The starting design is a 70-residue minibinder that lays one of its strands alongside a strand of its target, a nucleotidyltransferase family protein from the Terrabacteria group. All structures and changes in binding described here are computed predictions, unconfirmed by experiment.

Target sequence: MDVEKKLSVLSKIGKALNENNIVWAVGGSLLLYLKGKADVFQDIDIMAMEDHIKELKKILQQYGDLELPNPNVRYKTRHFLEFTIDEVDVDVMAGFVIIHKGKEYDCSLHPESITEHLLINDVYIPLQSLTEWRRYYALMGRTEKVEMIDR

Starting binder: RRPAARRVLDAAPFEPVDGNPKRVRQVSPDGTERELDLDEIEADARAEGATLVAFIFRDGRLPTILYFYR

Predicted structure:
């Protein structure tokens, strides 16, 4: 799938979320890609405030299909939604929790930590930080991702 | 394909001019002030073959410019 197509989907849904006052931000491999740490990304990974997830779900269902649940056993996120929008996979997490060595780490979105924005197609896209995602990947045991960030 | 080139305009704080988020003011290290028109930057890049241009803003810092090519 063309990167520009994925970024077009990002700007389309981002405009909708912003217009409805949803507090959200881009994370995961897409963040690493935008910050020059990864060469590729697959899914659009976003975080949202937990108390916005029901409204976010209604908004994104206007743009594409919500998939059946597909739980990831590596971490215990309170809300995990997978959408397909224009053939692009969009993953939404709220109440992000990582299990590391039997302990739970609450990595939920904190709006005051959003200090960067991507401007693309006249839409502001809030971004999480590399510092946050380095910590998350370390807790997940994703040492390859940690090394990508540290390069 | 990841961005082929990145340029950071890094010298001074900048803010929107007249409430337009695409016009930002920059002060160079030598004290020269310049307004940057992000639409102009995008148009110039597209004339040179870019298919998409995006900007990353940080709290009052100059944007990182992302260029995408086919």
């Amino acid at each position: 799938m063309d990167v520009e197509k994925k970024l077009s989907v990002l700007s389309k849904i981002g405009k909708a979320l912003n217009e409805n006052n949803i507090v959200w931000a881009v994370g995961g491999s897409l963040l690493l890609y935008l910050k020059g740490k990864a060469d590729v990304f697959q899914d659009i990974d976003i975080m949202a405030m937990e108390d916005h997830i029901k409204e976010l779900k209604k908004i994104l269902q206007q743009y594409g299909d919500l998939e059946l649940p597909n739980p990831n056993v590596r971490y215990k996120t309170r809300h995990f939604l997978e959408f397909t929008i224009d053939e692009v996979d969009v993953d939404v997490m709220a109440g992000f929790v990582i299990i590391h060595k039997g302990k739970e780490y609450d990595c939920s979105l904190h709006p005051e930590s959003i200090t960067e924005h991507l401007l693309i197609n006249d839409v502001y896209i809030p971004l999480q930080s590399l510092t946050e995602w380095r910590r998350y990947y370390a807790l997940m045991g994703r040492t390859e991702k940690v090394e990508m960030i540290d390069r | 394909r990841r961005p082929a080139a990145r340029r950071v305009l890094d010298a001074a704080p900048f803010e929107p001019v007249d409430g337009n988020p695409k016009r930002v003011r920059q002060v160079s290290p030598d004290g020269t002030e310049r307004e940057l028109d992000l639409d102009e930057i995008e148009a110039d890049a597209r004339a040179e073959g870019a298919t998409l241009v995006a900007f990353i803003f940080r709290d009052g810092r100059l944007p990182t410019i992302l260029y995408f090519y086919r």

Backbone hydrogen bonds join binder Phe55, Phe57 and Asp59 to target Leu119, His117 and Thr115, respectively. Nearby, binder Leu52 and Phe68 cover a hydrophobic patch around target Leu7. Every mutation below is in the binder, and each mutant is built from and compared with the current lead, initially the starting design.

The first mutant changes phenylalanine 55 to leucine, isoleucine 56 to arginine, arginine 58 to tyrosine and aspartate 59 to lysine. The original side chains at 55 and 56 rest on target Leu119 and Leu127, while Arg58 forms a salt bridge with target Glu116. It underperforms badly in silico, and no reliable complex emerges. Putting a charge against a leucine while removing a salt bridge may be responsible.

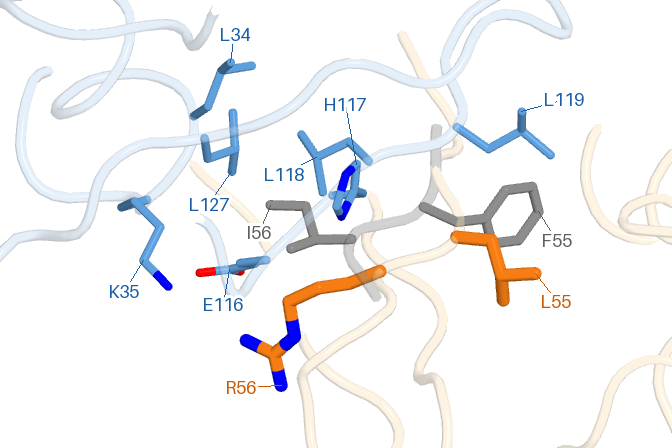
Isoleucine 56 to arginine and phenylalanine 55 to leucine near target Leu119 and Leu127, with old side chains gray, new ones orange and target residues blue. The close-ups each come from a single predicted structure, whose polar contacts are dashed; the description keeps to bonds found in a majority of the models.

Next come valine 8 to isoleucine, valine 53 to alanine, phenylalanine 55 to arginine and proline 63 to isoleucine. Only Phe55 has a steady partner, target Leu119. This mutant outperforms the start in silico and becomes the current lead. Arg55 keeps the backbone bond without the packing, and the other new residues only graze the target. Binder Lys22 loses its salt bridge to target Asp122, but binder Arg6 gains one to Asp39 and bonds to the backbone of target Tyr33 and Ala38. That polar anchor may explain the gain.

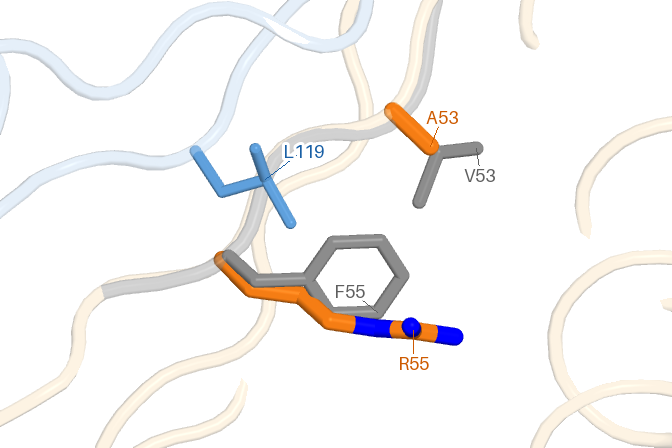
Phenylalanine 55 to arginine and valine 53 to alanine beside target Leu119.

Another mutant combines isoleucine 56 to leucine, aspartate 59 to glutamate, leucine 66 to alanine and phenylalanine 68 to glutamate. Ile56 now contacts target Leu118 and Leu127, Asp59 holds Thr115, Leu66 meets Leu34, and Phe68 covers Leu7 and Tyr33. By the model, binding is far less likely, with no dependable pose. Shrinking one hydrophobic side chain and charging another probably leaves the patch poorly covered.

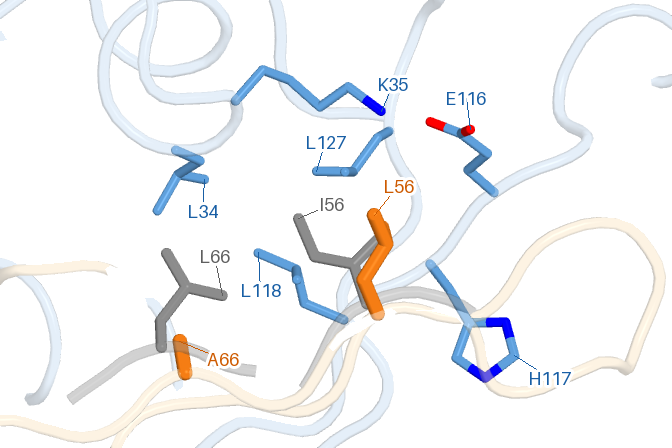
Isoleucine 56 to leucine and leucine 66 to alanine near target Leu34, Leu118 and Leu127.

Proline 13 to arginine, valine 24 to leucine and arginine 34 to glutamate, all at sites without steady target contact, accompany alanine 54 to glycine, where the methyl group touches target Leu118 and Ile120. The result is more likely to bind, by the model, and takes over as the current lead. Gly54 only brushes the target, while binder Phe68 adds contacts with target Leu34 and Ile120. Removing the methyl may let the ring settle in, though the other mutations could contribute through the fold.

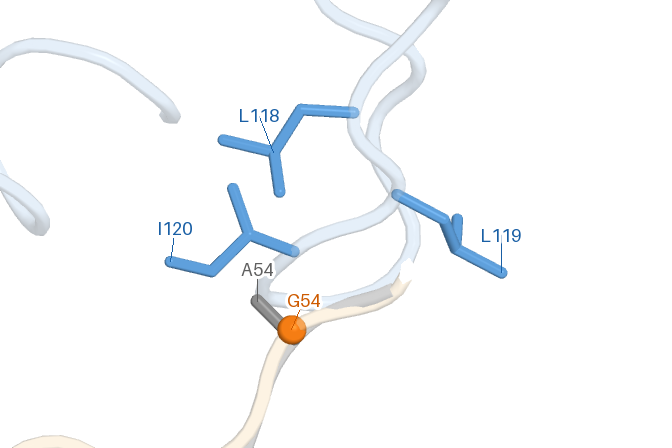
Alanine 54 to glycine beside target Leu118, Leu119 and Ile120.

The following mutant takes leucine 52 to arginine, glycine 54 to leucine, phenylalanine 57 to tyrosine and isoleucine 63 to phenylalanine. Leu52 lies on target Leu7 and Ile120, and Phe57 on Leu119 and Tyr124, while the other sites make only glancing contact. It underperforms by a wide margin in silico and docks differently. Arg52 pairs with target Glu4, and Tyr57 bonds to the backbone of target Leu119 instead of His117. Bulk at 54 may push the strands out of register.

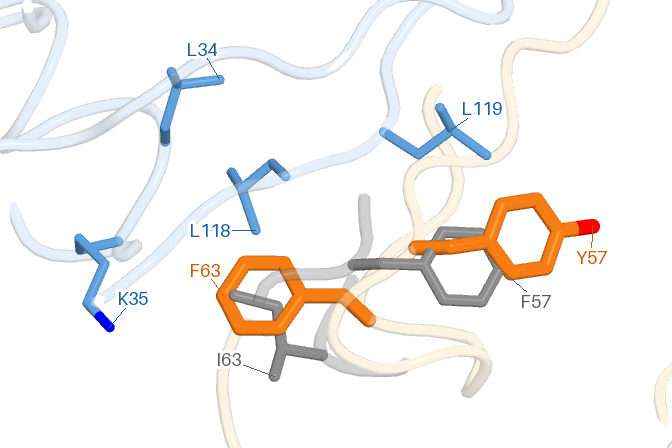
Phenylalanine 57 to tyrosine and isoleucine 63 to phenylalanine near target Leu118 and Leu119, with the old binder laid onto the new pose.

Now consider phenylalanine 57 to glutamine, aspartate 59 to arginine, isoleucine 63 to valine and leucine 66 to phenylalanine. The first two sites pair with the target strand, Ile63 skims target Lys35 and Glu116, and Leu66 contacts Leu34. The model finds this mutant much less likely to bind and cannot place it with confidence. One plausible cost is that polar glutamine replaces the ring's broad hydrophobic face.

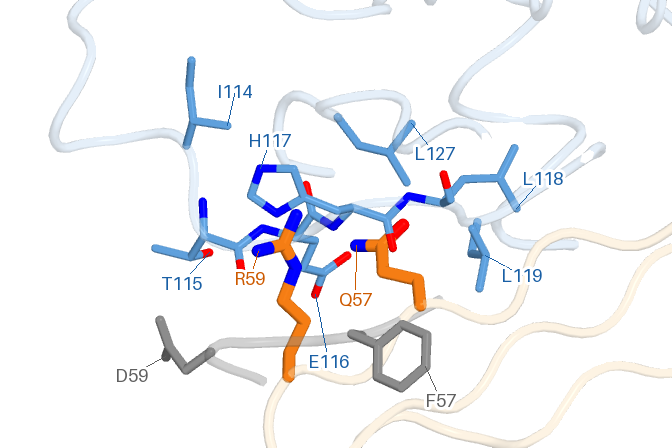
Phenylalanine 57 to glutamine and aspartate 59 to arginine along target Thr115 to Leu119, with the mutant laid onto the lead's pose.

Isoleucine 8 to valine, alanine 53 to valine and glycine 54 to alanine restore starting residues at lightly touching sites, joined by alanine 11 to serine, which has no steady partner. The mutant underperforms in silico. Ala54 again packs against target Leu118 and Ile120, but binder Arg6 loses its bonds to the target backbone, while binder Arg7 bonds to target Leu34 and Lys35. The replacement anchor appears to be a poorer one.

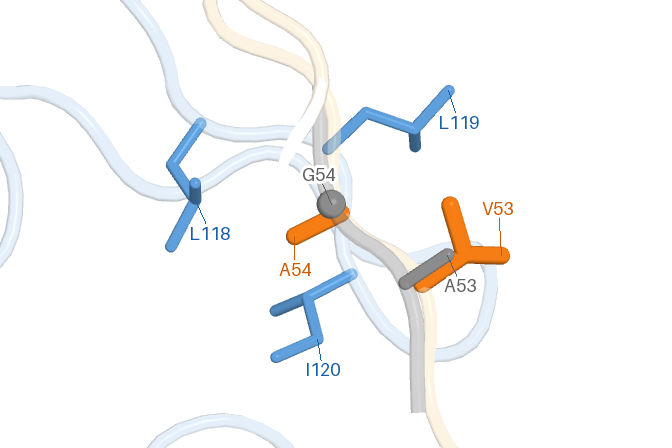
Glycine 54 to alanine and alanine 53 to valine near target Leu118, Leu119 and Ile120.

A further set is isoleucine 8 to threonine, glycine 54 to phenylalanine, arginine 55 to isoleucine and phenylalanine 57 to leucine. Ile8 grazes target Tyr33 through Gly36, and the rest line the target strand from His117 to Leu119. Binding becomes far less likely, by the model, which yields no trustworthy arrangement. A ring at 54 probably cannot fit where glycine sits.

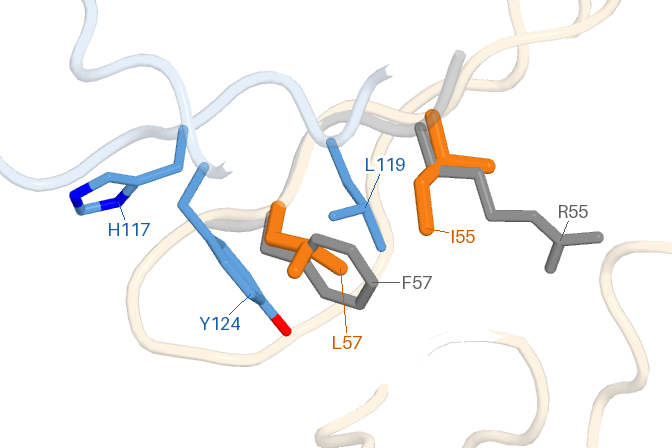
Phenylalanine 57 to leucine and arginine 55 to isoleucine near target His117, Leu119 and Tyr124.

Leucine 52 to phenylalanine and leucine 66 to phenylalanine enlarge residues on the hydrophobic patch, while arginine 55 to asparagine and phenylalanine 57 to histidine alter those facing target Leu119. In silico, the combination underperforms heavily. The backbone bonds survive and Phe52 touches more of the target, but His57 lacks the former packing, Phe66 shifts from target Leu34 to Leu118, and binder Phe68 loses Ile120. The added rings may crowd the patch.

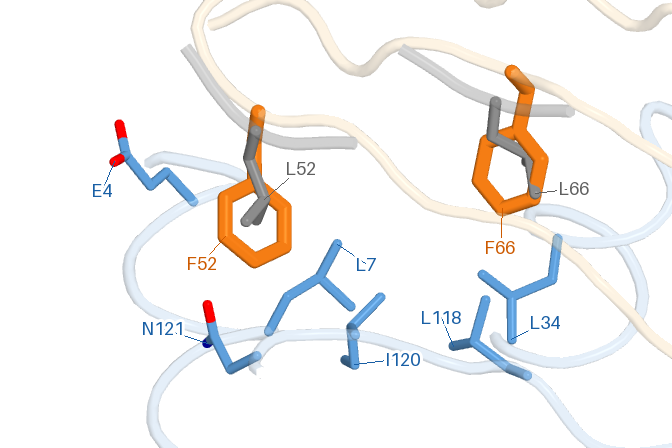
Leucine 52 to phenylalanine and leucine 66 to phenylalanine near target Leu7, Leu34, Leu118 and Ile120.

The next mutant carries arginine 55 to lysine, arginine 58 to phenylalanine, aspartate 59 to alanine and isoleucine 63 to methionine. The old residues meet target Leu119, Glu116, Thr115 and, faintly, Lys35. It is much less likely to bind, by the model, and its placement is uncertain. As with tyrosine earlier, a ring at 58 cannot supply the charge that complements target Glu116, a possible cause.

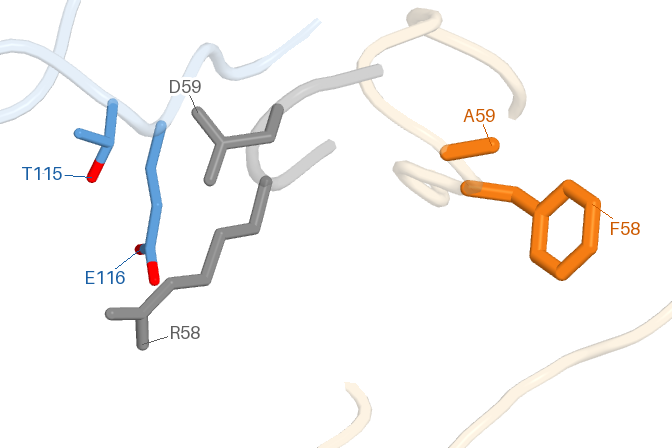
Arginine 58 to phenylalanine and aspartate 59 to alanine beside target Thr115 and Glu116, with the mutant laid onto the lead's pose.

Arginine 6 to glutamine alters the anchor at target Tyr33, Ala38 and Asp39. With it come isoleucine 8 to threonine nearby, arginine 55 to glutamate opposite target Leu119, and leucine 66 to alanine against Leu34. This mutant underperforms the current lead in silico. Gln6 keeps the bonds to the target backbone but not the salt bridge, and Ala66 no longer reaches target Leu34. Either loss could account for the decline.

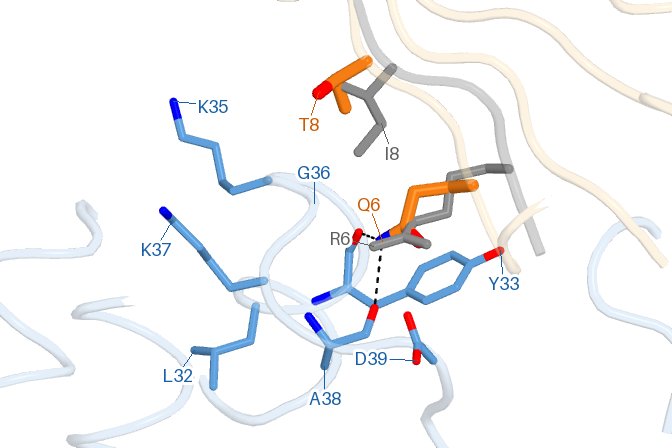
Arginine 6 to glutamine and isoleucine 8 to threonine near target Tyr33, Gly36, Ala38 and Asp39.

Along the pairing strand, leucine 52 to tyrosine, arginine 55 to histidine, isoleucine 56 to valine and phenylalanine 57 to leucine change residues that meet target Ile120, Leu119, Leu127 and Tyr124, respectively. The model rates binding far less likely. Tyr52 gives up target Ile120, Val56 makes only faint contact, and Leu57 keeps Tyr124 but loses Leu119. Backbone bonds at 55 and 57 persist, suggesting that they need snug side chains around them.

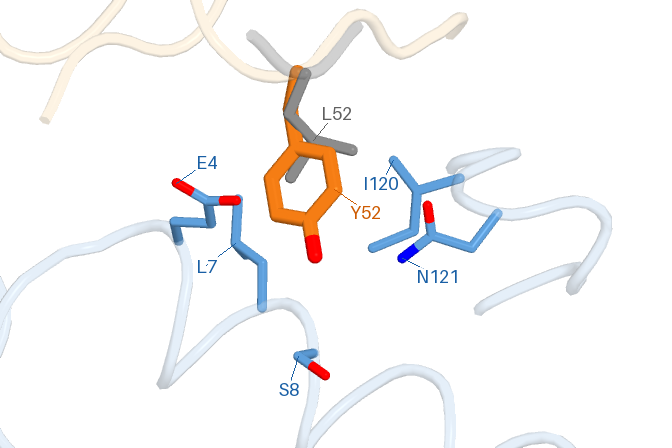
Leucine 52 to tyrosine near target Glu4, Leu7, Ile120 and Asn121.

Arginine 6 to phenylalanine, leucine 52 to valine, aspartate 59 to alanine and phenylalanine 68 to glutamate together alter the polar anchor, the bond to target Thr115 and the cover over Leu7 and Ile120. A large drop follows, with the mutant underperforming in silico. Ala59 retains its backbone bond, but Phe6 has only packing contacts and Val52 no steady ones. Glu68 leaves the patch and approaches target Asp2, so repulsion may compound the lost packing.

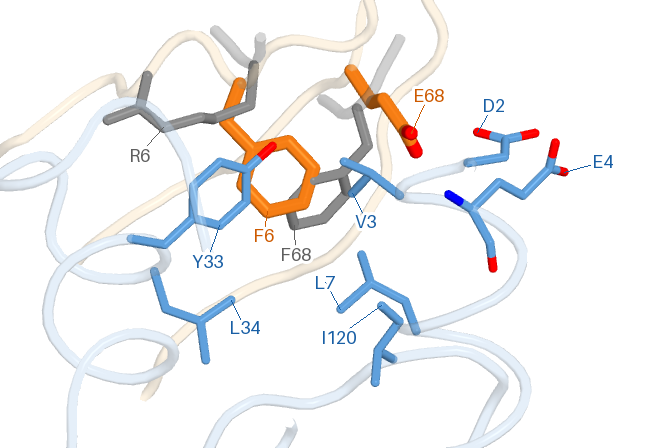
Phenylalanine 68 to glutamate and arginine 6 to phenylalanine near target Asp2, Glu4, Leu7 and Tyr33.

Another mutant has alanine 5 to glutamate, glutamate 35 to valine, leucine 52 to serine and leucine 66 to isoleucine. Ala5 skims target Tyr33, binder Glu35 has no steady partner, and both leucines sit on the patch. It performs about the same in silico, and the current lead stays. Ile66 preserves the contact with target Leu34, while Ser52 merely brushes Leu7. Packing at 52 seems dispensable, unless the other mutations compensate.

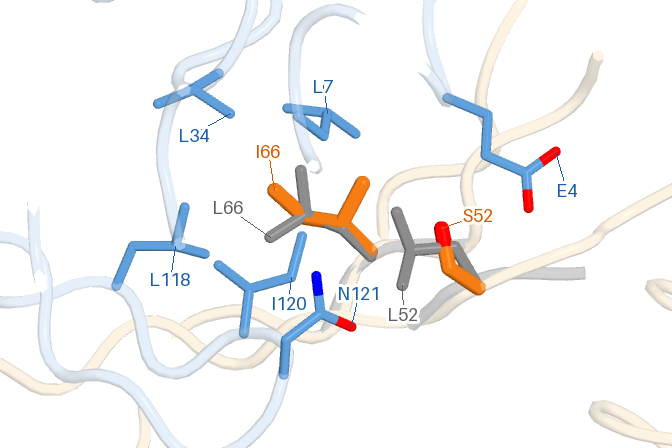
Leucine 52 to serine and leucine 66 to isoleucine near target Leu7, Leu34 and Ile120.

Leucine 52 to aspartate, arginine 55 to glycine, aspartate 59 to methionine and arginine 70 to glutamine affect the patch, the bonds to target Leu119 and Thr115, and a slight contact with Asp2 and Glu4. By the model, this mutant is far less likely to bind, and no convincing pose appears. Aspartate may be repelled by target Glu4, and flexible glycine at 55 may loosen the strand.

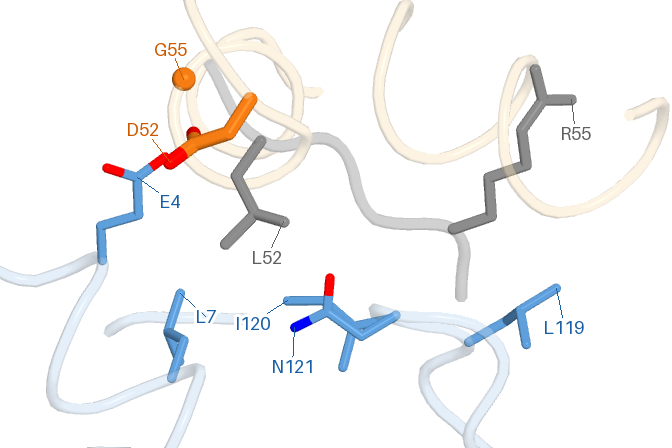
Leucine 52 to aspartate and arginine 55 to glycine near target Glu4, Leu7 and Leu119, with the mutant laid onto the lead's pose.

Arginine 55 to tyrosine, isoleucine 56 to valine and phenylalanine 57 to leucine revisit the residues facing target Leu119, Leu127 and Tyr124, alongside phenylalanine 68 to tyrosine on the patch. The mutant underperforms sharply in silico. Val56 and Leu57 again pack less, Tyr68 loses target Leu34 and Ile120, and both binder leucines on the patch shed contacts. The hydroxyl may suit this greasy surface poorly, though its effect is not isolated.

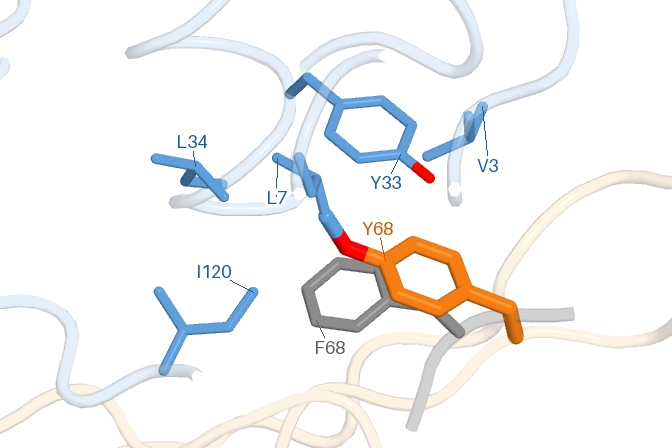
Phenylalanine 68 to tyrosine near target Val3, Leu7, Tyr33, Leu34 and Ile120.

The best design overall is the fourth mutant, which far outperforms the start in silico and has a confidently predicted interface. It carries Ile8, Ala53, Arg55 and Ile63 from the second mutant, plus Arg13, Leu24, Glu34 and Gly54.

Final binder: RRPAARRILDAARFEPVDGNPKRLRQVSPDGTEEELDLDEIEADARAEGATLAGRIFRDGRLITILYFYR

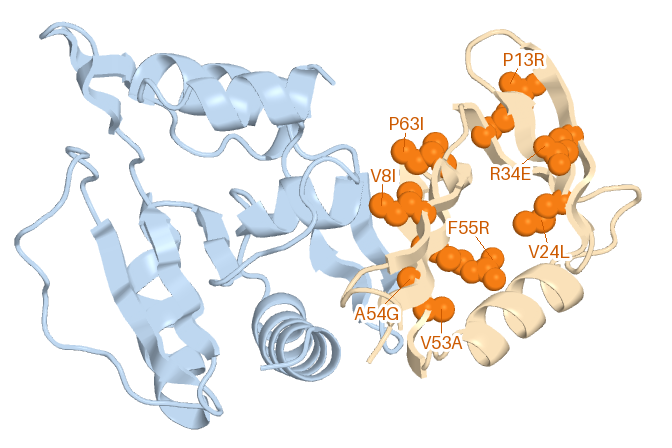
The final complex, with the target pale blue, the binder pale orange and side chains that differ from the start as orange spheres.

Because mutations came in groups, preferences at single positions remain inferences. The predictions favor a binder strand that pairs through positions 55, 57 and 59 with target Leu119, His117 and Thr115. Its side chains matter too: isoleucine at 56 for target Leu118 and Leu127, phenylalanine at 57 for Leu119 and Tyr124, and arginine at 58 for Glu116. Arginine serves well at 55, and every mutant replacing Asp59 fares far worse, although its backbone bond does not explain why.

The target patch of Leu7, Tyr33, Leu34 and Ile120 is best matched by binder Phe68, with leucine or isoleucine at 66 and glycine at 54, while position 52 accepts leucine or serine. Binder Arg6 adds a polar anchor at target Asp39 and the neighbouring backbone. The predictions disfavor bulk at 54, rings or charges at 52, polar groups at 68, and mutations that thin the packing at 56, 57 or 66.